# A nanobody on a helical protein surface

A tryptophan projects from a helix amid methionine, tyrosine and leucine side chains. It marks the nanobody's binding site on the target, a reverse transcriptase zinc-binding domain-containing protein from Paniceae. The structures and binding effects described here, however plausible, are computed rather than measured.

Target sequence: MSRQWPCNPVCSLCNQEQETAAHLVLHCSFARQVWERMEEWTQQLVRLPENGIEIVDWWQKELVQLPKKTRKLKAAMMMYCAWNLLKERNRRVFEQKIKNPAEVMQEIKLEVDTRKLACGGPEFS

Starting nanobody: QVQLVESGGGLVQAGGSLRLSCAASGFTSIILMMAWYRQAPGKEREWVAAILIAIDDTKYADSVKGRFTISRDNAKNTVYLQMNSLKPEDTAVYYCYVLSNRMYWGQGTQVTVSA

Modelled complex:
């Protein structure tokens, strides 16, 4: 049954290496294809993650010493990409459905555009 | 060391409400995201709602939009799922999920919605 999660299963995105959070989100060959598309789309505001970096270190390093407006935009793009990679991994594991890197990138673009609309719309708490 | 403790599940009639809690403890790294997943009998586990803590944003599956609200305690590391207008199809085990230095799953809490 699915009551127990295997320690270090093979990554469902690339099917080649053991899954860790850093592998899944940053370093997997599938993830890197999405980050490459993000880098191109954002004109290098969002950069391809450095090999071997851990998630918390990556988050802090990429966002240090930026103007407030740039940091908020970059953080949102980084988080939406990470979020969509996690959703795709969980879709494959739990729903047995697949999106390719281009389709994942399309979802990220939609979420970024929706955030821009929400941030510019009426402000209610 | 790291613990995720879900609570607040139970039996409720259709149209009723429940509030789930997930208390995260033992984390030495920042928490970037917390989410709720659910798994109904005979079905695959699916995401329900997420809070992207690092950027103060929330996400909802279409099936729960307008009925469920994810929120966070200002004291941090506790996340709630307010579930209103519950339907029998919301019956499932609800799991807390956390992204930090690793991915973590809770053990789940049962929600049963009777007709």
């Amino acid at each position: 049954m699915s009551r127990q999660w295997p320690c270090n299963p093979v990554c469902s995105l690339c099917n080649q290496e053991q899954e860790t959070a850093a592998h899944l989100v940053l370093h997997c060959s599938f993830a890197r294809q999405v980050w490459e598309r993000m880098e191109e789309w954002t004109q290098q505001l969002v950069r391809l993650p450095e090999n071997g970096i851990e998630i918390v270190d990556w988050w802090q390093k990429e966002l240090v010493q930026l103007p407030k407006k740039t940091r908020k935009l970059k953080a949102a793009m980084m988080m939406y990409c990470a979020w969509n990679l996690l959703k795709e991994r969980n879709r494959r594991v739990f729903e047995q459905k697949i999106k390719n890197p281009a389709e994942v990138m399309q979802e990220i673009k939609l979420e970024v555009d929706t955030r821009k609309l929400a941030c510019g719309g009426p402000e209610f708490s | 060391q790291v613990q995720l403790v879900e609570s607040g599940g139970g039996l409720v009639q259709a149209g009723g409400s429940l509030r789930l809690s997930c208390a995260a403890s033992g984390f030495t790294s920042i928490i970037l995201m917390m989410a709720w997943y659910r798994q109904a009998p005979g079905k695959e586990r699916e995401w329900v709602a997420a809070i992207l803590i690092a950027i103060d944003d929330t996400k909802y599956a279409d099936s729960v939009k307008g009925r469920f609200t994810i929120s966070r305690d200002n004291a941090k590391n506790t996340v709630y799922l307010q579930m209103n207008s519950l339907k029998p199809e919301d019956t499932a085990v609800y799991y807390c999920y956390v992204l930090s230095n690793r991915m973590y799953w809770g053990q789940g809490t049962q929600v049963t919605v009777s007709a």

Numbering runs sequentially along each chain, without an antibody scheme, and both chains have an I55. The tryptophan is target W83, initially surrounded by binder M33, W47, A50, L52 and K59. Each step mutates the template, meaning the best nanobody so far.

## The CDR1 and CDR2 leucines

Would swapping the template for a variant with L32→F and L52→A improve binding? No, a large setback is predicted. Binder L32 originally touches target W59 and M79, and binder L52 meets target M79, Y80 and W83. The variant cannot be placed reliably, and the effects of enlarging one leucine and shrinking the other cannot be separated.

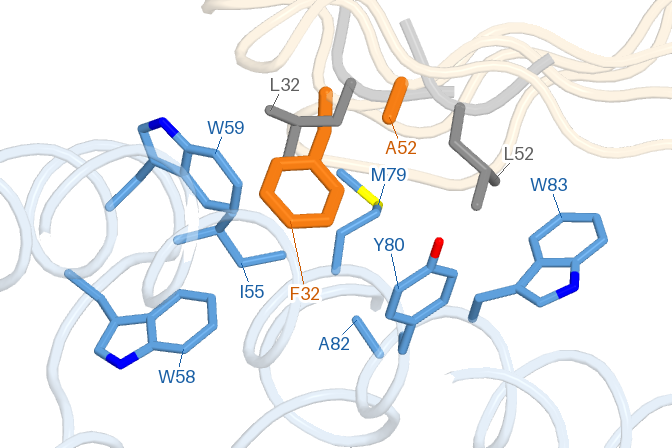
L32→F and L52→A, with old side chains gray, new ones orange and target residues, including W59, M79 and W83, blue. Throughout, dashed lines are the polar contacts of just the one model drawn; a bond that most other predictions lack is treated as absent in the text.

Does L32→R cost us anything? Yes, a great deal of predicted binding is lost. Again no convincing arrangement emerges, probably because arginine brings a charge to the nonpolar surface of target W59 and M79.

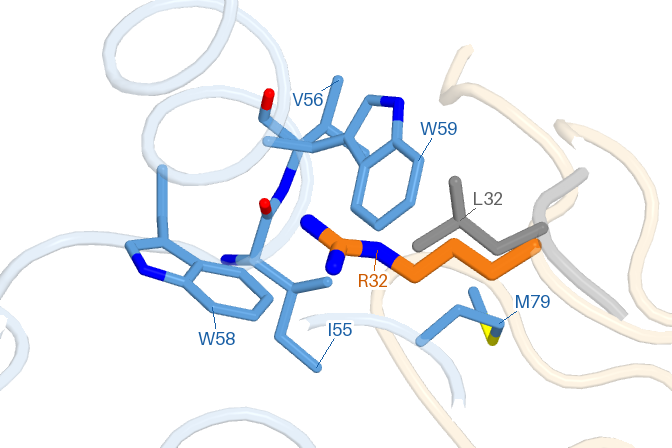
L32→R laid onto the template's pose, near target I55, W59 and M79.

## The CDR3 edge

Is N101→V a gain or a loss? Seemingly neither, as the prediction is a wash. The binder's asparagine only grazes target A21 and V56. Valine settles against that same V56 without evident benefit, so the template stays.

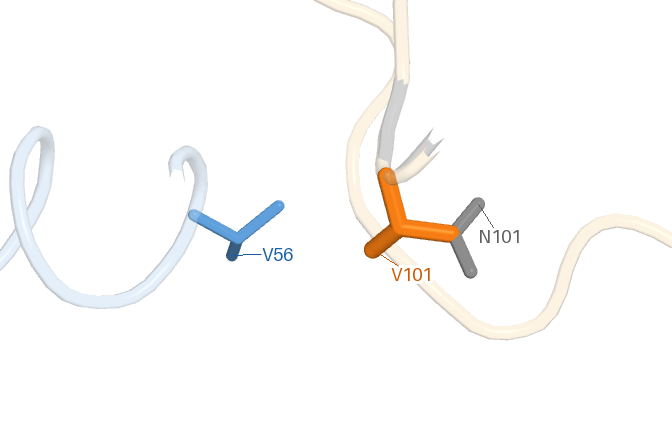
N101→V beside target V56.

If N101→Y is made, does binding suffer? No, it is expected to hold steady. Tyrosine leans on target E54, while the salt bridge from binder D57 to target R115 disappears. The position seems tolerant, and the template keeps asparagine.

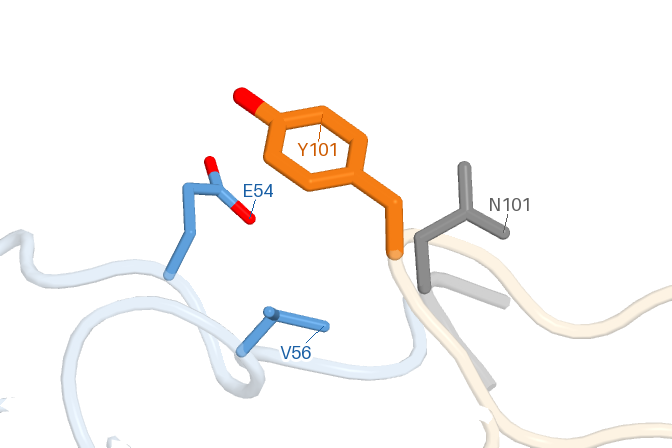
N101→Y beside target E54 and V56.

## Around target M79

Would adopting L52→I improve the template? No, it is a predicted setback. Isoleucine keeps this CDR2 position against target M79 and W83 but loses leucine's contact with target Y80. Branching closer to the backbone may limit its reach.

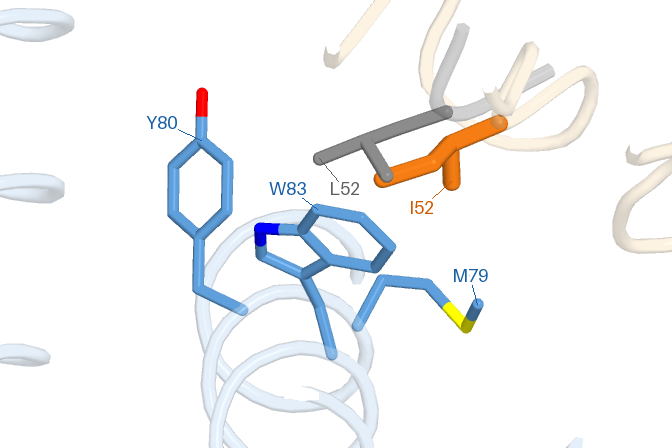
L52→I with target M79, Y80 and W83.

Does L52→M carry a cost? No, modelled binding holds. Like leucine, flexible methionine spans target M79, Y80 and W83, supporting the idea that reach matters. Binder I55 loses touch with target Y80, and binder K59 with target W83. The template keeps leucine.

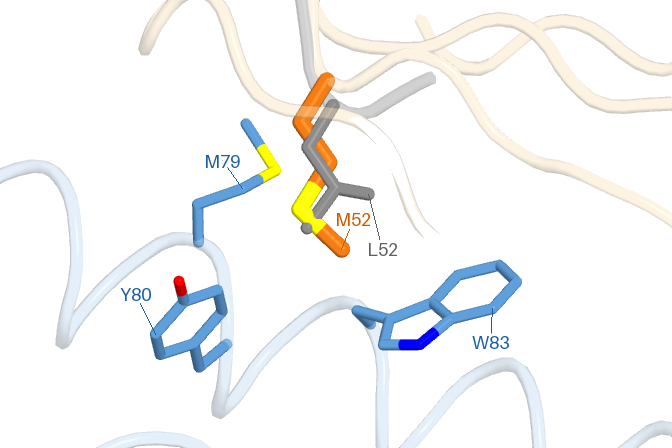
L52→M with target M79, Y80 and W83.

Should we count binder I55→L as a gain or a loss? A large loss, by prediction. This CDR2 isoleucine nestles among target W59, A75, A76, M79 and Y80, whereas leucine misses W59 and A75. The side chains are equal in size, so shape is the likely cause.

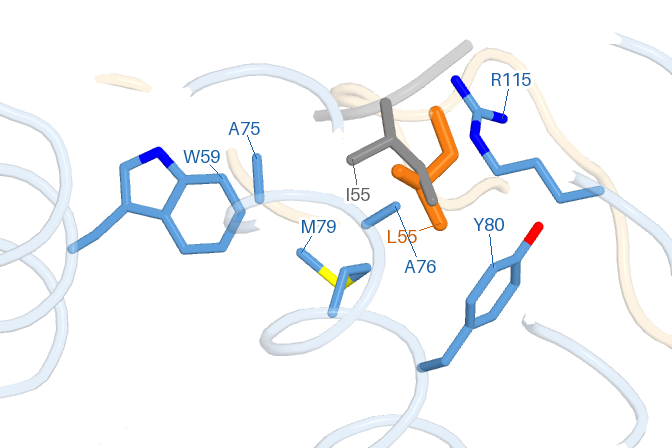
Binder I55→L among target W59, A75, A76, M79 and Y80.

If L32→S is made, does binding suffer? Yes, it is predicted to suffer badly. Small, polar serine finds no lasting partner where leucine covers target W59 and M79. Binder M33 picks up target M79 and A82, apparently too little compensation, and binder K59 and M103 also shed contacts.

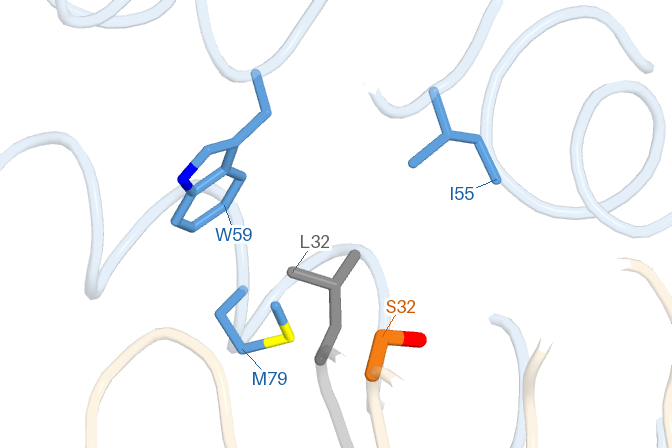
L32→S near target I55, W59 and M79.

## The flanks at target W59 and L86

Would trading the template for a variant with A54→F and L99→M improve binding? Yes, an improvement is predicted, and both mutations carry forward. In CDR2, phenylalanine adds target M79 to alanine's contact with target W59. In CDR3, methionine keeps target L86 and extends to target A21 and V25.

Nearby, binder L32 shifts from target W59 to target I55, binder K59 gains a hydrogen bond to target Y80, and binder D57 loses its salt bridge. Broader nonpolar coverage plausibly helps, though neither mutation can claim the credit alone.

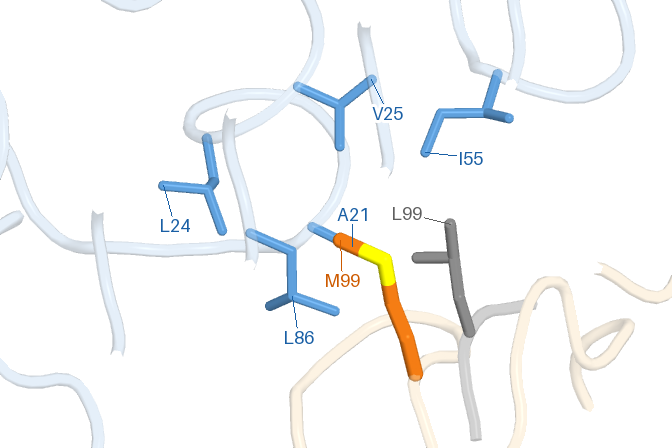
L99→M with target A21, L24, V25 and L86.

Does binder I55→V cost us anything? Yes, computed binding falls sharply. Valine keeps target A76, M79 and Y80 but seems too short for target W59 and A75. A backbone hydrogen bond to target R115 appears, while the one between binder K59 and target Y80 goes.

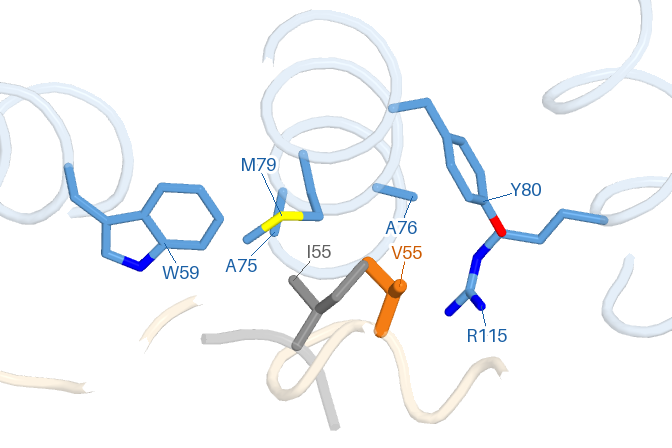
Binder I55→V with target W59, A75, Y80 and R115.

## CDR1 and its surroundings

Is I31→P a gain or a loss? Seemingly a gain in predicted binding, and it joins the template. Neither residue holds a contact with the target, although binder M33 regains target L86. Proline may steady a useful loop shape, but direct contacts do not explain the result.

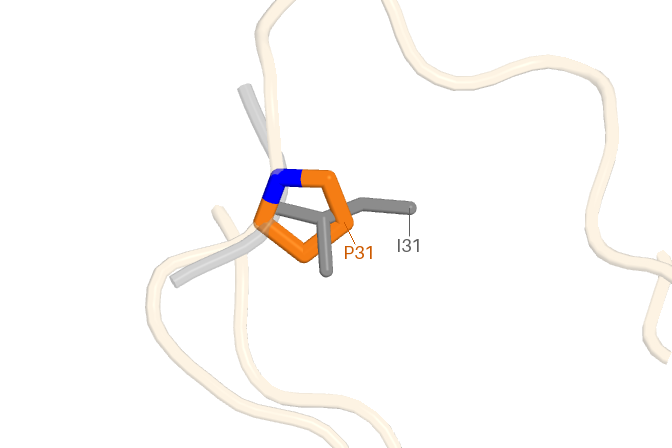
I31→P, with no target residue near enough to draw.

If M33→I is made, does binding suffer? No, it is actually expected to improve, and the template takes isoleucine. Both side chains touch target W83 and L86, but isoleucine exchanges target A82 for M79. Its stiffer, branched shape may sit better against this helix.

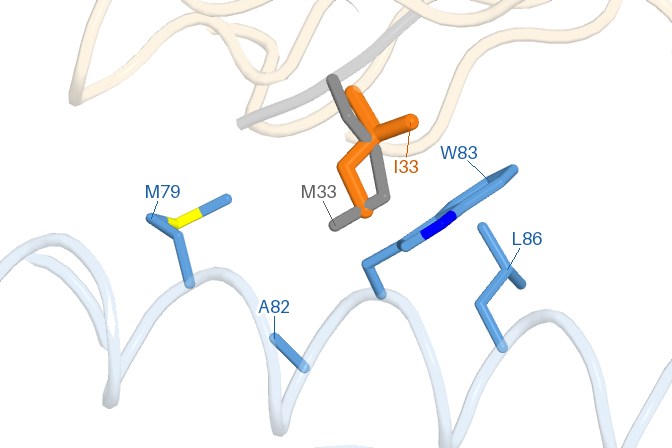
M33→I against target M79, A82, W83 and L86.

## The rim at target N8

Would switching to R102→K improve the template? No, the modelled change is lateral. The CDR3 arginine rests on target N8 and hydrogen bonds to it, while lysine merely brushes target C7, N8 and A21. That bond seems dispensable, though the template keeps arginine.

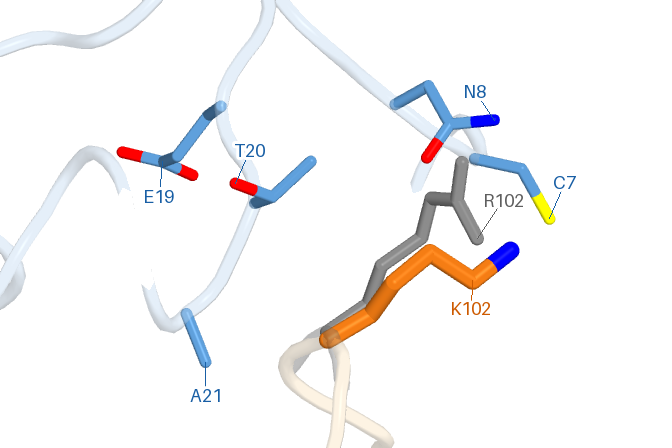
R102→K near target C7, N8 and A21.

## Across the helical face

Do binder I55→M and D57→W together carry a cost? Yes, a heavy one is predicted. Methionine keeps isoleucine's partners except target Y80. Tryptophan lies against target A76, Y80 and R115 but forfeits aspartate's hydrogen bond to that tyrosine, which binder L52 also stops touching. Either mutation, or both, may disturb the fit.

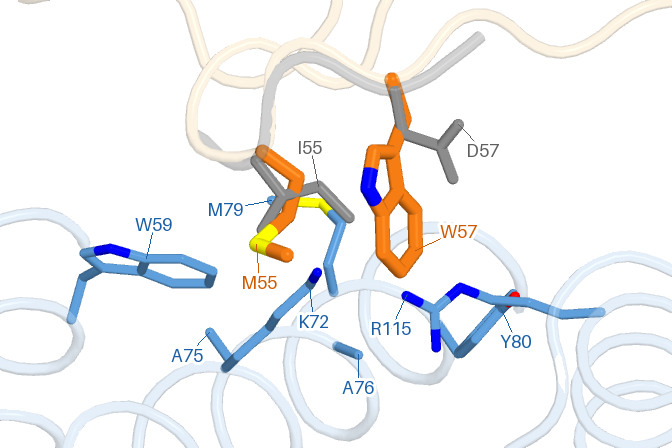
Binder I55→M and D57→W with target W59, A76, Y80 and R115.

Does F54→V amount to a gain or a loss? A large loss, as modelled. Phenylalanine by now touches target I55 as well as W59 and M79, and valine misses target I55. Despite new contacts elsewhere, binder I33 loses target L86 and binder Y97 loses its hydrogen bond to target N90. The ring's bulk may help seat the whole interface.

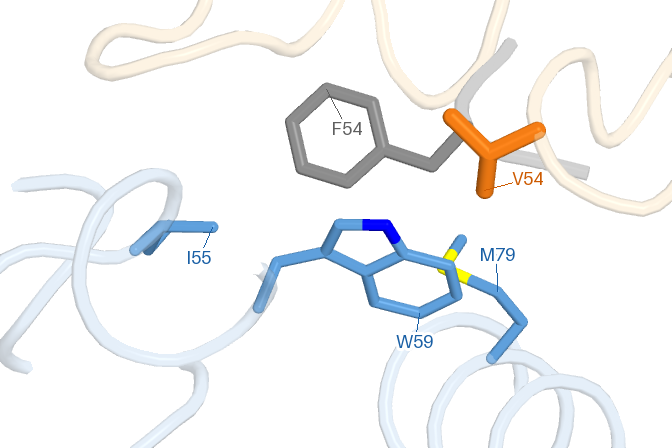
F54→V with target I55, W59 and M79.

If binder I55→L and R102→S are made, does binding suffer? Yes, it is predicted to weaken. Leucine retains all of isoleucine's partners this time, while serine drops arginine's hydrogen bond to target N8 and only skims the surface. Earlier steps cast suspicion on leucine's shape, but these contacts cannot settle the cause.

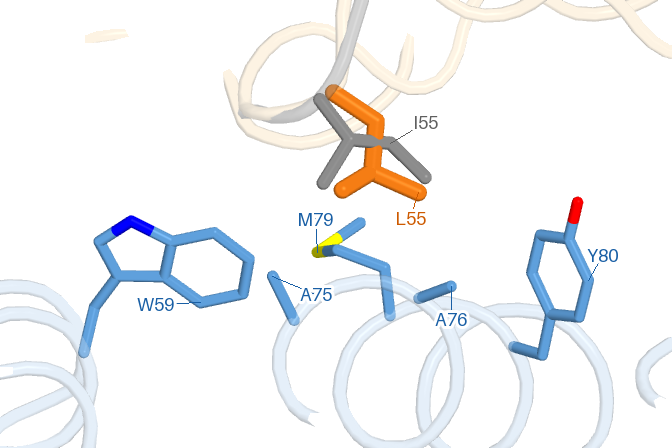
Binder I55→L with target W59, A75, A76, M79 and Y80.

Would adopting I33→M and M99→L improve the template? No, a major setback is predicted. With these starting residues restored, binder position 33 loses target M79, and position 99 keeps target A21 but loses L24, V25 and L86. Thinner nonpolar packing is a likely reason, although position 99's share is unknown.

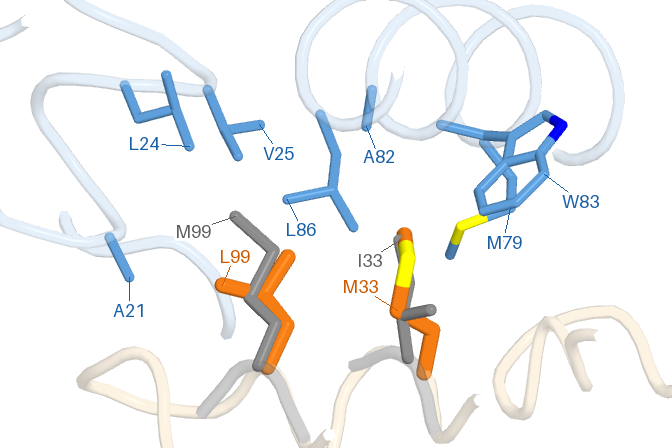
I33→M and M99→L with target A21, V25, M79, W83 and L86.

Do L32→G and L52→R cost us anything? Yes, predicted binding drops steeply. The template's leucines cover target I55, M79, Y80 and W83, but the variant finds no dependable placement. Glycine removes a side chain and arginine puts charge on a nonpolar patch, so either could be responsible.

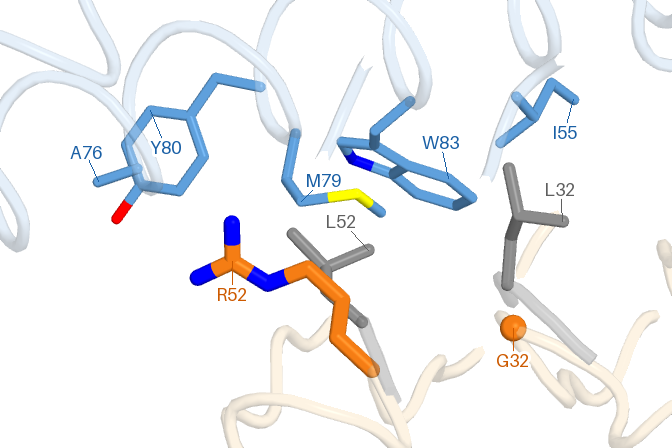
L32→G and L52→R laid onto the template's pose, near target I55, M79, Y80 and W83.

## The whole interface

The best design carries I31→P, M33→I, A54→F and L99→M, and is predicted to bind far better than the starting nanobody.

Final sequence: QVQLVESGGGLVQAGGSLRLSCAASGFTSIPLIMAWYRQAPGKEREWVAAILIFIDDTKYADSVKGRFTISRDNAKNTVYLQMNSLKPEDTAVYYCYVMSNRMYWGQGTQVTVSA

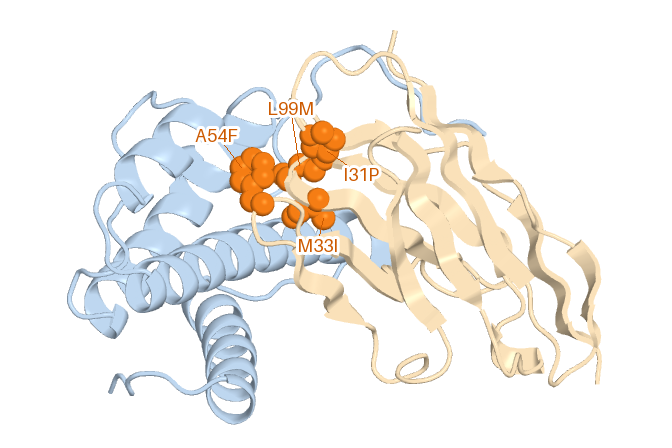
The final complex, with the target pale blue, the binder pale orange and side chains that differ from the start as orange spheres.

What does this target want from a binder? The predictions favor closely fitted nonpolar side chains over target W59, M79, Y80, W83 and L86. On the binder, that means leucine at 32, isoleucine at 33 and 55, leucine or methionine at 52, and a bulky phenylalanine at 54. Proline at 31 appears to help indirectly. Methionine at 99 extends the coverage, though it is never tested alone.

Around this core in the model, binder W47 meets target W83, binder W105 meets target F94, and binder Y37 and Y97 hydrogen bond to target N90. These positions go untested, while 101 tolerates valine or tyrosine and 102 accepts lysine.

The predictions argue against polar or charged residues at binder position 32, isoleucine at 52 and shrinking 54 to valine. At 55, they disfavor even isoleucine's close relatives, leucine and valine.